The target is an acyl carrier protein from Bacillota: MDLIFNKLKKILAEVIYADPEDITPETELAPDWGIDAISTAKLIIECENHFKITIHDEDVHTFKTLKNLADYIEEKKSVD

The starting antibody Fv has heavy (HC) and light (LC) chains, each numbered sequentially: VH: EVQLQQSGAELVKPGASVKLSCTASGFTSTGFFIHWVKQRPEKGLEWIGRINLSSGRTKYDPKFQDKATITADTSSNTAYLQLSSLTSEDTAVYYCAGGPFNILGYWGQGTTLTVSS VL: DIQMTQSPASLSASVGETVTITCRASGNIELALAWYQQKQGKSPQLLVYNAFILADGVPSRFSGSGSGTQYSLKINSLQPEDFGSYYCQHYSANLSTFGGGTKLEIK

Predicted starting complex, target first:
């Protein structure tokens, strides 16, 4: 879990031009908070490539926070 | 709706210090940042720095490192800009602006600071 | 430190014209650029962020473009309410700098 979150933090920081130290599990992944659709797509693609998983389009709306995405990735990796 | 309300105009003497405030309301998430921006008469915008309202972490433009101190009171969602050793070059309108991370989607009304002997 | 050069410093145009304002960064800022409009006596307002994303409520006649070190704001079919000052801002590398501004005046 800590390894997944640490990687997600770095990916998100690069995508939204943030300092990684300002990213927490509660960081929201929402367009009205400055994380637009293009940034979200980049985040998803980088996660699929790094973690070797498929993130289904219909599941993307469930990622309200970075923790939600981290939990999803953990679940996907343990199923495989 | 997010609103940024700034403190009133200030008239201060050279050599003094002043503390300006900016209160944010209407937001419900962590990760909201307050940025301070200086605008001298007939000049453009200058970024001073920012603070993370949740953590208190700051960043400054190097030009303001020794002039400005940004703090916050998380219980009241208020950010402060303290300016020290005031000179006539500090006479300006100071804006607070904010939003998630680096995007300045919300702006306060500005605070006029006049440094005069 | 990344420097921003905004041009032109002033621009005169007529209602109905299309104008373009340019910002150049001294290093690659990877789309970390926003545009702001400031009408005289008012606070700035966000127009575009991440180089090309329109902020909510901004008319579609505004558009941003660019990559790397060079970025532009385009205003199609200029309207009377579009006159004022425009600033770019980069936020790459966890620091921020505004461009010098462009004053857009009615011809």
């Amino acid at each position: 879990m800590d390894l997944i979150f640490n990687k997600l933090k770095k990916i998100l920081a690069e995508v939204i031009y943030a300092d990684p130290e300002d990213i927490t599990p509660e960081t929201e992944l929402a367009p009205d908070w400055g994380i637009d659709a293009i940034s979200t797509a980049k985040l998803i693609i980088e996660c699929e490539n790094h973690f070797k998983i498929t993130i289904h389009d219909e599941d993307v709306h469930t990622f309200k926070t970075l923790k939600n995405l981290a939990d999803y990735i953990e679940e996907k990796k343990s199923v495989d | 709706e997010v609103q940024l309300q700034q403190s009133g105009a200030e008239l201060v003497k050279p050599g003094a210090s002043v503390k300006l405030s900016c209160t944010a309301s209407g937001f419900t998430s962590t990760g909201f940042f307050i940025h301070w921006v200086k605008q001298r008469p007939e000049k453009g915008l200058e970024w001073i720095g920012r603070i993370n309202l949740s953590s208190g972490r700051t960043k400054y433009d190097p030009k303001f490192q020794d002039k400005a101190t940004i703090t916050a009171d998380t219980s009241s969602n208020t950010a402060y800009l303290q300016l020290s050793s005031l000179t006539s070059e500090d006479t300006a309108v100071y804006y607070c602006a904010g939003g998630p991370f680096n995007i300045l989607g919300y702006w306060g009304q500005g605070t006029t600071l006049t440094v005069s002997s | 430190d990344i420097q921003m050069t905004q041009s032109p410093a002033s621009l005169s145009a007529s209602v109905g014209e299309t104008v373009t304002i340019t910002c150049r960064a001294s290093g690659n800022i990877e789309l970390a650029l926003a545009w702001y409009q400031q009408k005289q006596g008012k606070s700035p307002q966000l127009l575009v962020y991440n180089a090309f994303i329109l902020a909510d409520g901004v008319p579609s006649r505004f558009s941003g473009s660019g990559s790397g070190t060079q970025y532009s704001l385009k205003i199609n079919s200029l309207q009377p309410e579009d006159f004022g000052s425009y600033y770019c801002q980069h936020y790459s590398a966890n620091l921020s700098t505004f461009g010098g501004g462009t004053k857009l005046e009615i011809k």

Every structure and outcome here is a computer prediction, and none has been measured in an experiment.

What happens when HC F33L, HC S55T, LC N50I and LC Y91P are made together? HC F33 packs against target D22, which HC S55 grazes. LC N50 hydrogen-bonds to target D36, and LC Y91 rests against target Y17.

Prediction: Computed binding goes down sharply, and the starting design remains the baseline. The mutant cannot be placed reliably on the target, so its contacts are unknown. Isoleucine cannot replace asparagine's side-chain hydrogen bond, and proline may distort its loop, but no single mutation can be blamed.

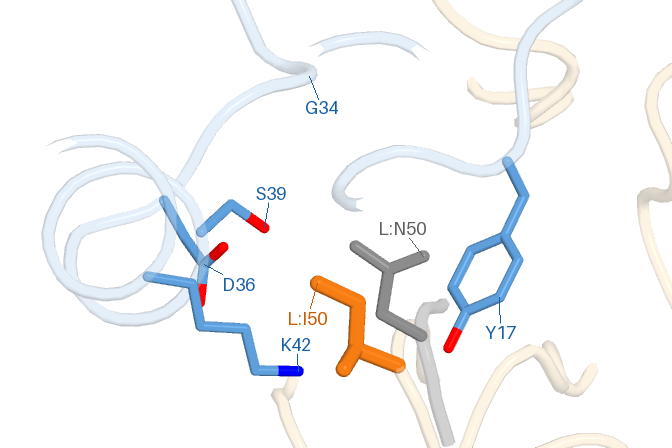
LC N50I beside target Y17, G34, D36, S39 and K42, with the old side chain gray, the new one orange and target residues blue. The close-ups each come from a single predicted structure, whose polar contacts are dashed; only those that persist from model to model count as bonds in the text.

How does a mutant with HC T30G and HC K59W fare? HC T30 lies at the fringe of target E26, and HC K59 just reaches target D19.

Prediction: The modelled interface deteriorates, so neither mutation is kept. HC G30 skims target E26 and T27. HC W59 packs on target D19 and D22, while HC R50 loses its salt bridge to D22. A bulky neutral ring probably suits this acidic patch less than lysine does, although the glycine may contribute too.

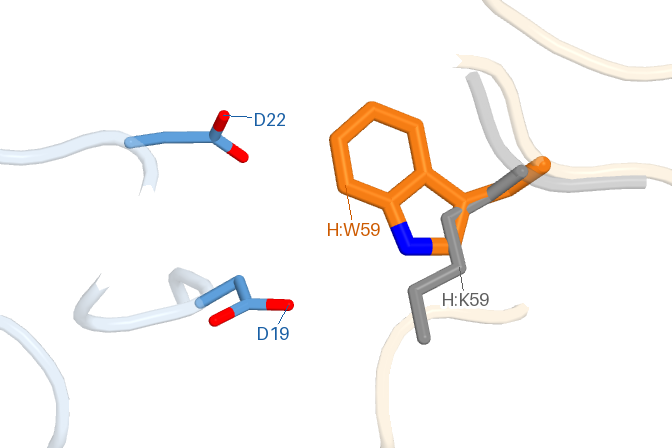
HC K59W with target D19 and D22.

What about HC F32M with LC L31Y? HC F32 packs against target W33, whereas LC L31 only brushes target Y17.

Prediction: Computed binding is essentially unchanged, and the baseline stays. HC M32 makes no lasting contact, LC Y31 still only brushes Y17, and HC K59 gains a salt bridge to target D19. The lost ring may be dispensable because other HC residues also cover W33, or the gain may offset it.

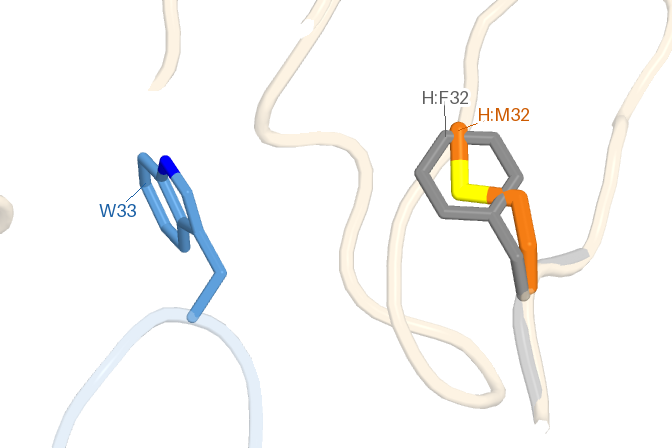
HC F32M with target W33.

Does it matter which positive residue is used, as in HC R57K? This CDR-H2 arginine forms salt bridges with target D19 and D22 and packs against target E21.

Prediction: Computed binding goes down, and arginine is retained. HC K57 turns to E21, pairing with its charge and hydrogen-bonding to its backbone. It gives up both aspartates, though HC K59 picks up D19. Arginine's broad guanidinium group can span neighbouring carboxylates, which probably explains why charge alone is not enough.

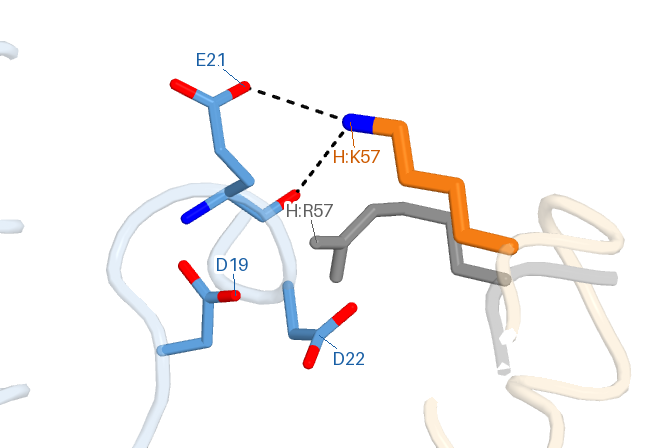
HC R57K with target D19, E21 and D22.

What follows from LC A32G and LC F52I? LC A32, in CDR-L1, packs on target Y17, while LC F52, in CDR-L2, has no persistent contact with the target.

Prediction: The modelled interface improves, making this mutant the baseline. LC G32 now barely meets Y17, and LC I52 lightly touches target I38. Such faint contacts do not explain the gain. Removing a methyl group may let Y17 settle among the LC loops, but the two mutations are not tested apart.

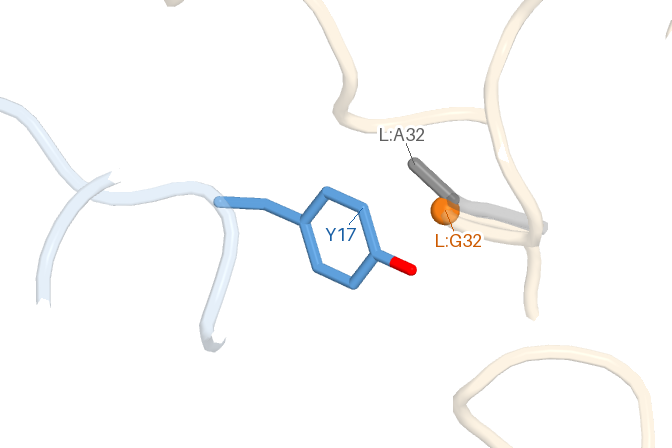
LC A32G with target Y17.

How does the isomer swap LC L31I play out? The leucine has only glancing contact with target Y17.

Prediction: Computed binding goes down, and the mutation is dropped. LC I31 packs on Y17, and LC A93 on target D19. However, HC R57 loses a salt bridge that the baseline makes to target E21, and LC D56 comes close to target D32, a like charge. Branching next to the backbone may shift the loop and the pose, so closer local packing need not help overall.

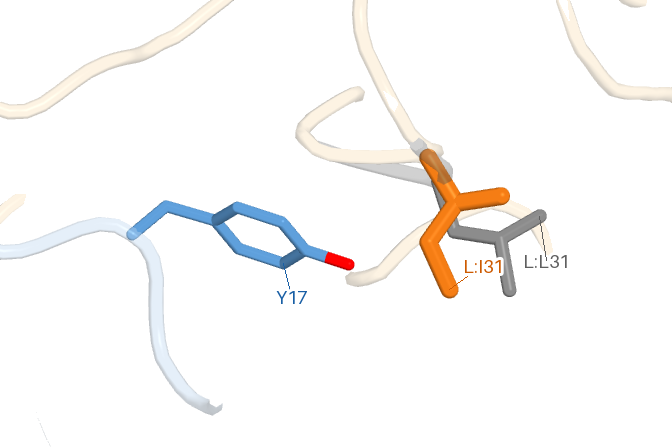
LC L31I with target Y17.

What if HC S29Y, HC F33H, LC G32W and LC Y49R arrive together? HC S29 packs on target W33, and HC F33 on target D22. LC G32 grazes target Y17, and the framework residue LC Y49 lies against target G34.

Prediction: The modelled interface deteriorates badly, and all four are discarded. The new contacts look attractive: HC Y29 stays on W33, HC H33 hydrogen-bonds to D22, LC W32 covers target V15, I16 and Y17, and LC R49 forms a salt bridge with target D36. Yet the hydrogen bonds from LC E30 to Y17 and from LC N50 to D36 vanish, as does the salt bridge between HC R57 and target E21. The added bulk plausibly disturbs the existing fit.

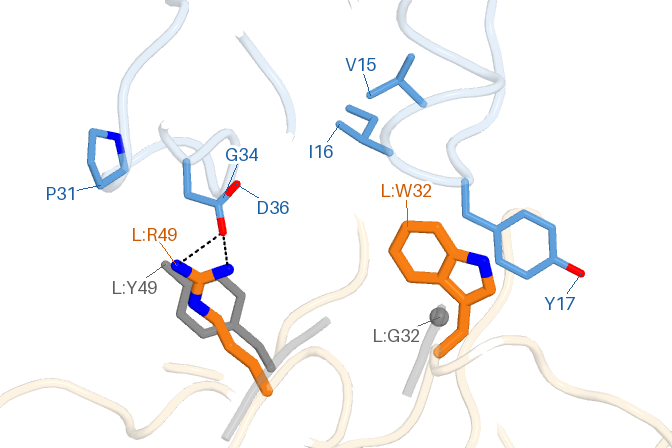
LC Y49R and LC G32W with target V15, I16, Y17, P31, G34 and D36.

What does LC L95S do? This CDR-L3 leucine makes no consistent contact with the target.

Prediction: Computed binding goes up, and LC S95 joins the baseline. The serine does not reach the target either. Nearby, though, LC A93 gains a backbone-to-backbone hydrogen bond with target Y17 and packs on target A18 and D19, while HC R57 loses its salt bridge to target E21. The benefit seems indirect, with a small polar residue perhaps letting the loop lie closer to the target.

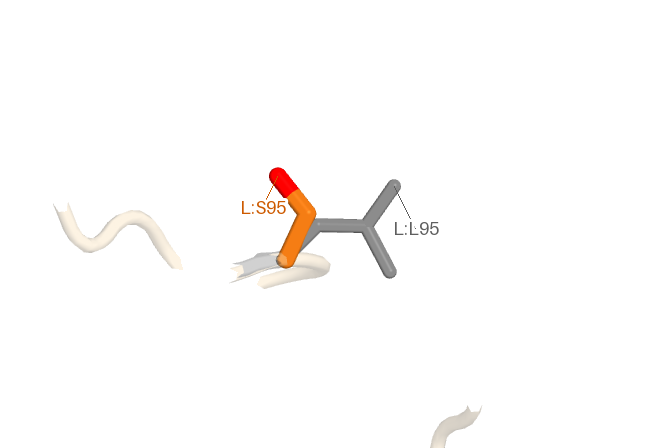
LC L95S, with no target residue near enough to be drawn.

Where do HC R57H, LC L31W, LC I53K and LC Y91F lead? HC R57 bridges target D19 and D22 and leans on target E21. LC L31 now has a backbone hydrogen bond to target Y17, LC Y91 packs on that same tyrosine, and LC I53 packs on target D36.

Prediction: Computed binding goes down steeply, leaving the baseline in place. HC H57 only skims E21 and D22, LC W31 loses the hydrogen bond, and LC K53 hardly reaches D36. LC F91 still packs on Y17. Short, mostly neutral histidine is a likely contributor, since even lysine falls short at this position, but the other mutations may share the cost.

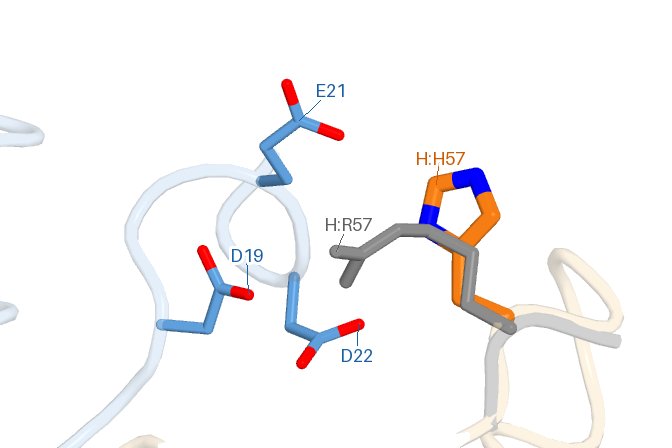
HC R57H with target D19, E21 and D22.

What is the effect of HC P100I alone? This CDR-H3 proline packs against target W33.

Prediction: Computed binding holds about level, and the mutation is not adopted. HC I100 packs on target G34 instead, HC F101 extends to target I35, and LC Y49 settles on target D36. Meanwhile, LC N50 and LC I53 let go of D36. The gains and losses appear to cancel.

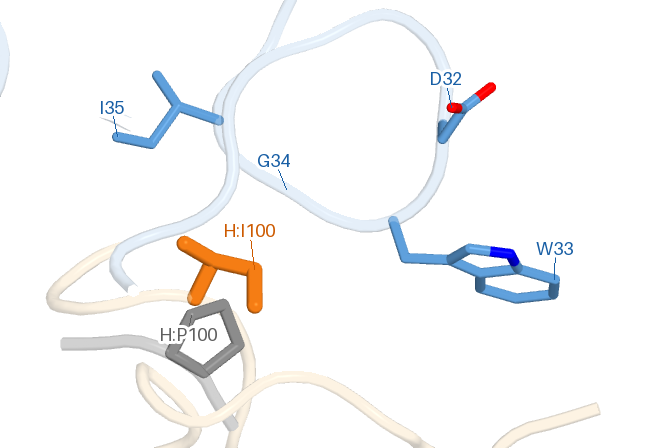
HC P100I with target D32, W33, G34 and I35.

And if HC P100I is paired with LC L31F? In the baseline, HC P100 rests on target W33, and the backbone of LC L31 hydrogen-bonds to target Y17.

Prediction: The modelled interface is no better or worse, so the baseline stands. HC I100 stays on W33 this time, and LC F31 merely grazes Y17. Again HC F101 reaches target I35 and LC Y49 meets target D36, which may compensate for the missing hydrogen bond.

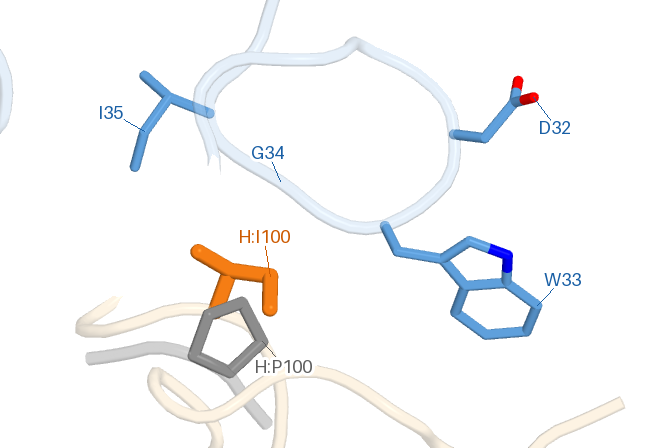
HC P100I, from the paired mutant, with target D32, W33, G34 and I35.

How does LC L31F behave alongside HC G31S? LC L31 makes its backbone hydrogen bond to target Y17, and HC G31, in CDR-H1, sits at the edge of target W33.

Prediction: There is little change in computed binding, and neither mutation is taken up. LC F31 keeps the bond to Y17. HC S31, HC S29 and the backbone of HC T30 all form hydrogen bonds with target E28, while LC A93 leaves target A18. The new bonds may add little because they largely replace bonds to water.

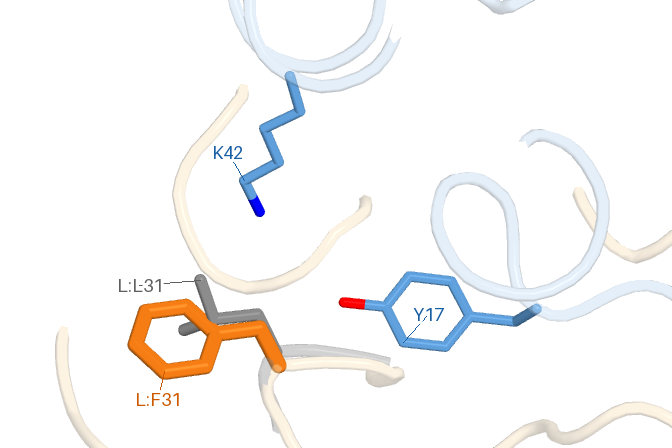
LC L31F with target Y17 and K42.

What comes of combining HC G31S, HC P100I, HC G105N and LC L31F? HC G31 grazes target W33, HC P100 packs on it, and LC L31 bonds through its backbone to target Y17. HC G105, in CDR-H3, has no stable target contact.

Prediction: The modelled interface improves, and all four mutations enter the baseline. HC I100 packs on target G34 and I35, HC V2 reaches W33, and HC S29 hydrogen-bonds to target E28 and the W33 backbone. HC S31 lightly touches target T27 and E28, LC F31 skims Y17, and HC N105 remains off the target. LC N50 and LC I53 release target D36, and LC A93 leaves target A18, so the grip seems to shift toward the HC. Asparagine might shape CDR-H3, or the other mutations might cooperate; no mutant separates these possibilities.

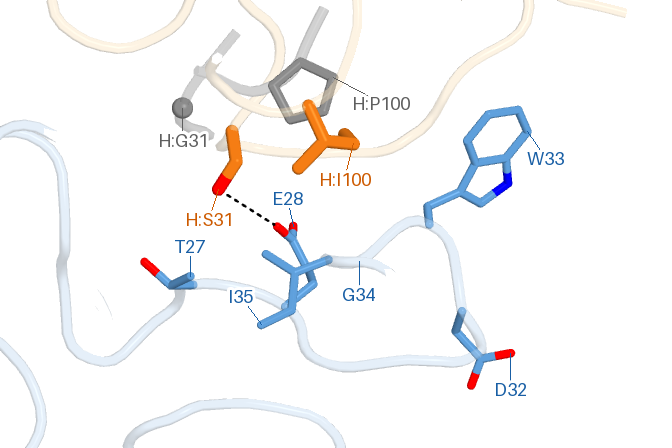
HC P100I and HC G31S with target T27, E28, D32, W33, G34 and I35.

What does HC S31K bring? The serine makes light contact with target T27 and the acidic E28.

Prediction: Computed binding goes down by a large margin, so serine stays. HC K31 packs against target T24 and T27 without forming a salt bridge. HC T30 loses its hydrogen bonds to E28, and HC S29 loses its bond to the backbone of target W33. Glycine and serine both fit here, which suggests that lysine's length dislodges CDR-H1.

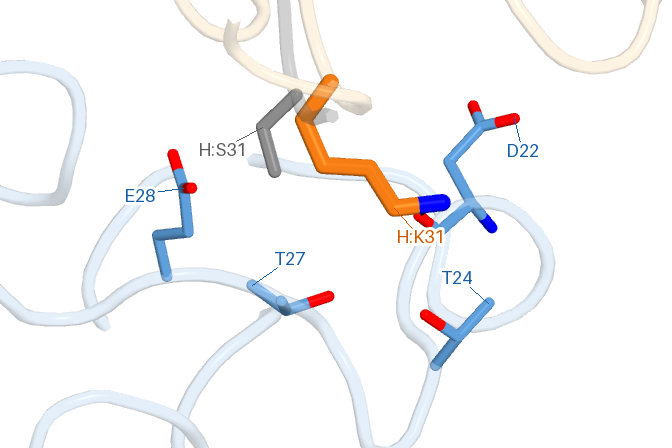
HC S31K with target D22, T24, T27 and E28.

What happens with HC F27V and HC I100F? HC F27 packs on target W33, and HC I100 on target G34 and I35.

Prediction: Computed binding stays much the same, as does the baseline. HC F100 keeps G34 and I35 and adds target I16, although HC F101 gives up I35. HC V27 falls out of contact, and HC V2 and the backbone-directed bond from HC S29 also leave W33. Extra packing at one site may balance the loss at the other.

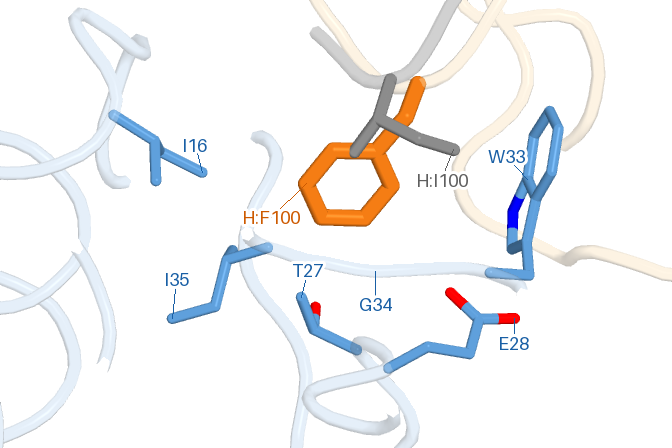
HC I100F with target I16, T27, E28, W33, G34 and I35.

How do HC F101I and LC G32V affect the fit? HC F101, in CDR-H3, nestles among target I16, A18, D22, I23, T27 and I35, while LC G32 barely meets target Y17.

Prediction: The modelled interface deteriorates severely, and both mutations are rejected. HC I101 retains only I16, and LC V32 presses on Y17. HC S29 and HC T30 lose hydrogen bonds to target E28, and HC R50 regains a salt bridge to target D22. Isoleucine probably cannot fill the space the ring occupied, though crowding by the valine may also matter.

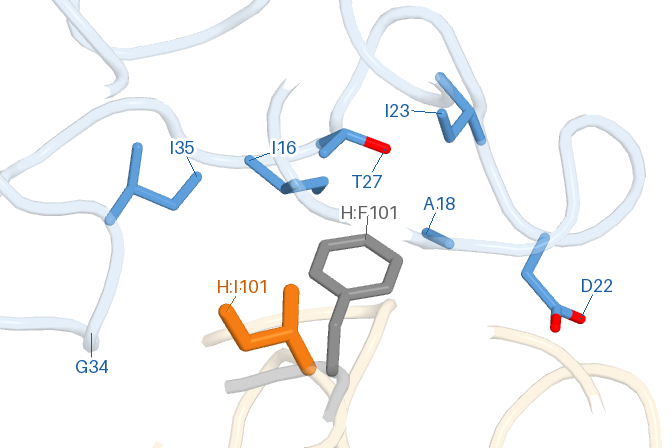
HC F101I with target I16, A18, D22, I23, T27, G34 and I35.

The best design carries HC G31S, P100I and G105N with LC L31F, A32G, F52I and L95S. Its interface is modelled with confidence, and its computed binding is far above that of the start.

Its sequence is: VH: EVQLQQSGAELVKPGASVKLSCTASGFTSTSFFIHWVKQRPEKGLEWIGRINLSSGRTKYDPKFQDKATITADTSSNTAYLQLSSLTSEDTAVYYCAGGIFNILNYWGQGTTLTVSS VL: DIQMTQSPASLSASVGETVTITCRASGNIEFGLAWYQQKQGKSPQLLVYNAIILADGVPSRFSGSGSGTQYSLKINSLQPEDFGSYYCQHYSANSSTFGGGTKLEIK

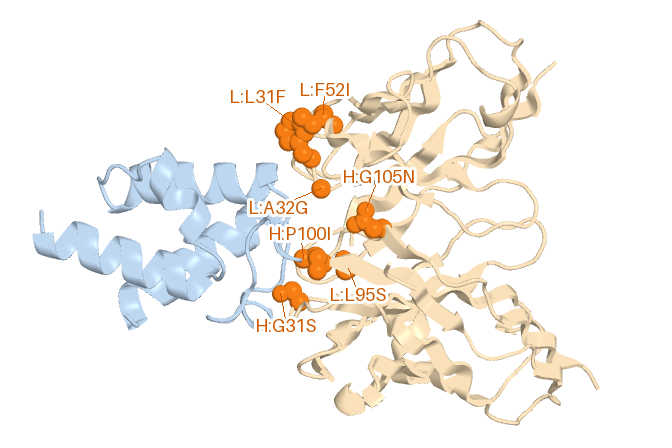
The final complex, with the target pale blue, the binder pale orange and side chains that differ from the start as orange spheres.

Against this target, the predictions favor an aromatic anchor at HC F101, set in the largely hydrophobic patch around target I16, A18, I23 and I35, with a nonpolar neighbour at HC position 100. The acidic cluster of target D19, E21 and D22 is best met by arginine at HC position 57, supported by HC K59, N52 and F33. Small polar residues at HC positions 29 to 31 suit target E28, while HC V2 and F27 cover target W33.

Around target Y17, the favored design has packing from LC Y91 and hydrogen bonds involving LC E30, LC A93 and HC N102. It keeps LC position 32 small and has serine at LC position 95, which seems to help without touching the target.

The predictions argue against replacing HC R57, putting lysine at HC position 31 or putting isoleucine at LC position 31. Less certainly, because these mutations come in groups, they disfavor shrinking HC F101 and adding bulk at LC position 32 or HC position 59. A new contact tends not to help when it displaces established salt bridges and hydrogen bonds.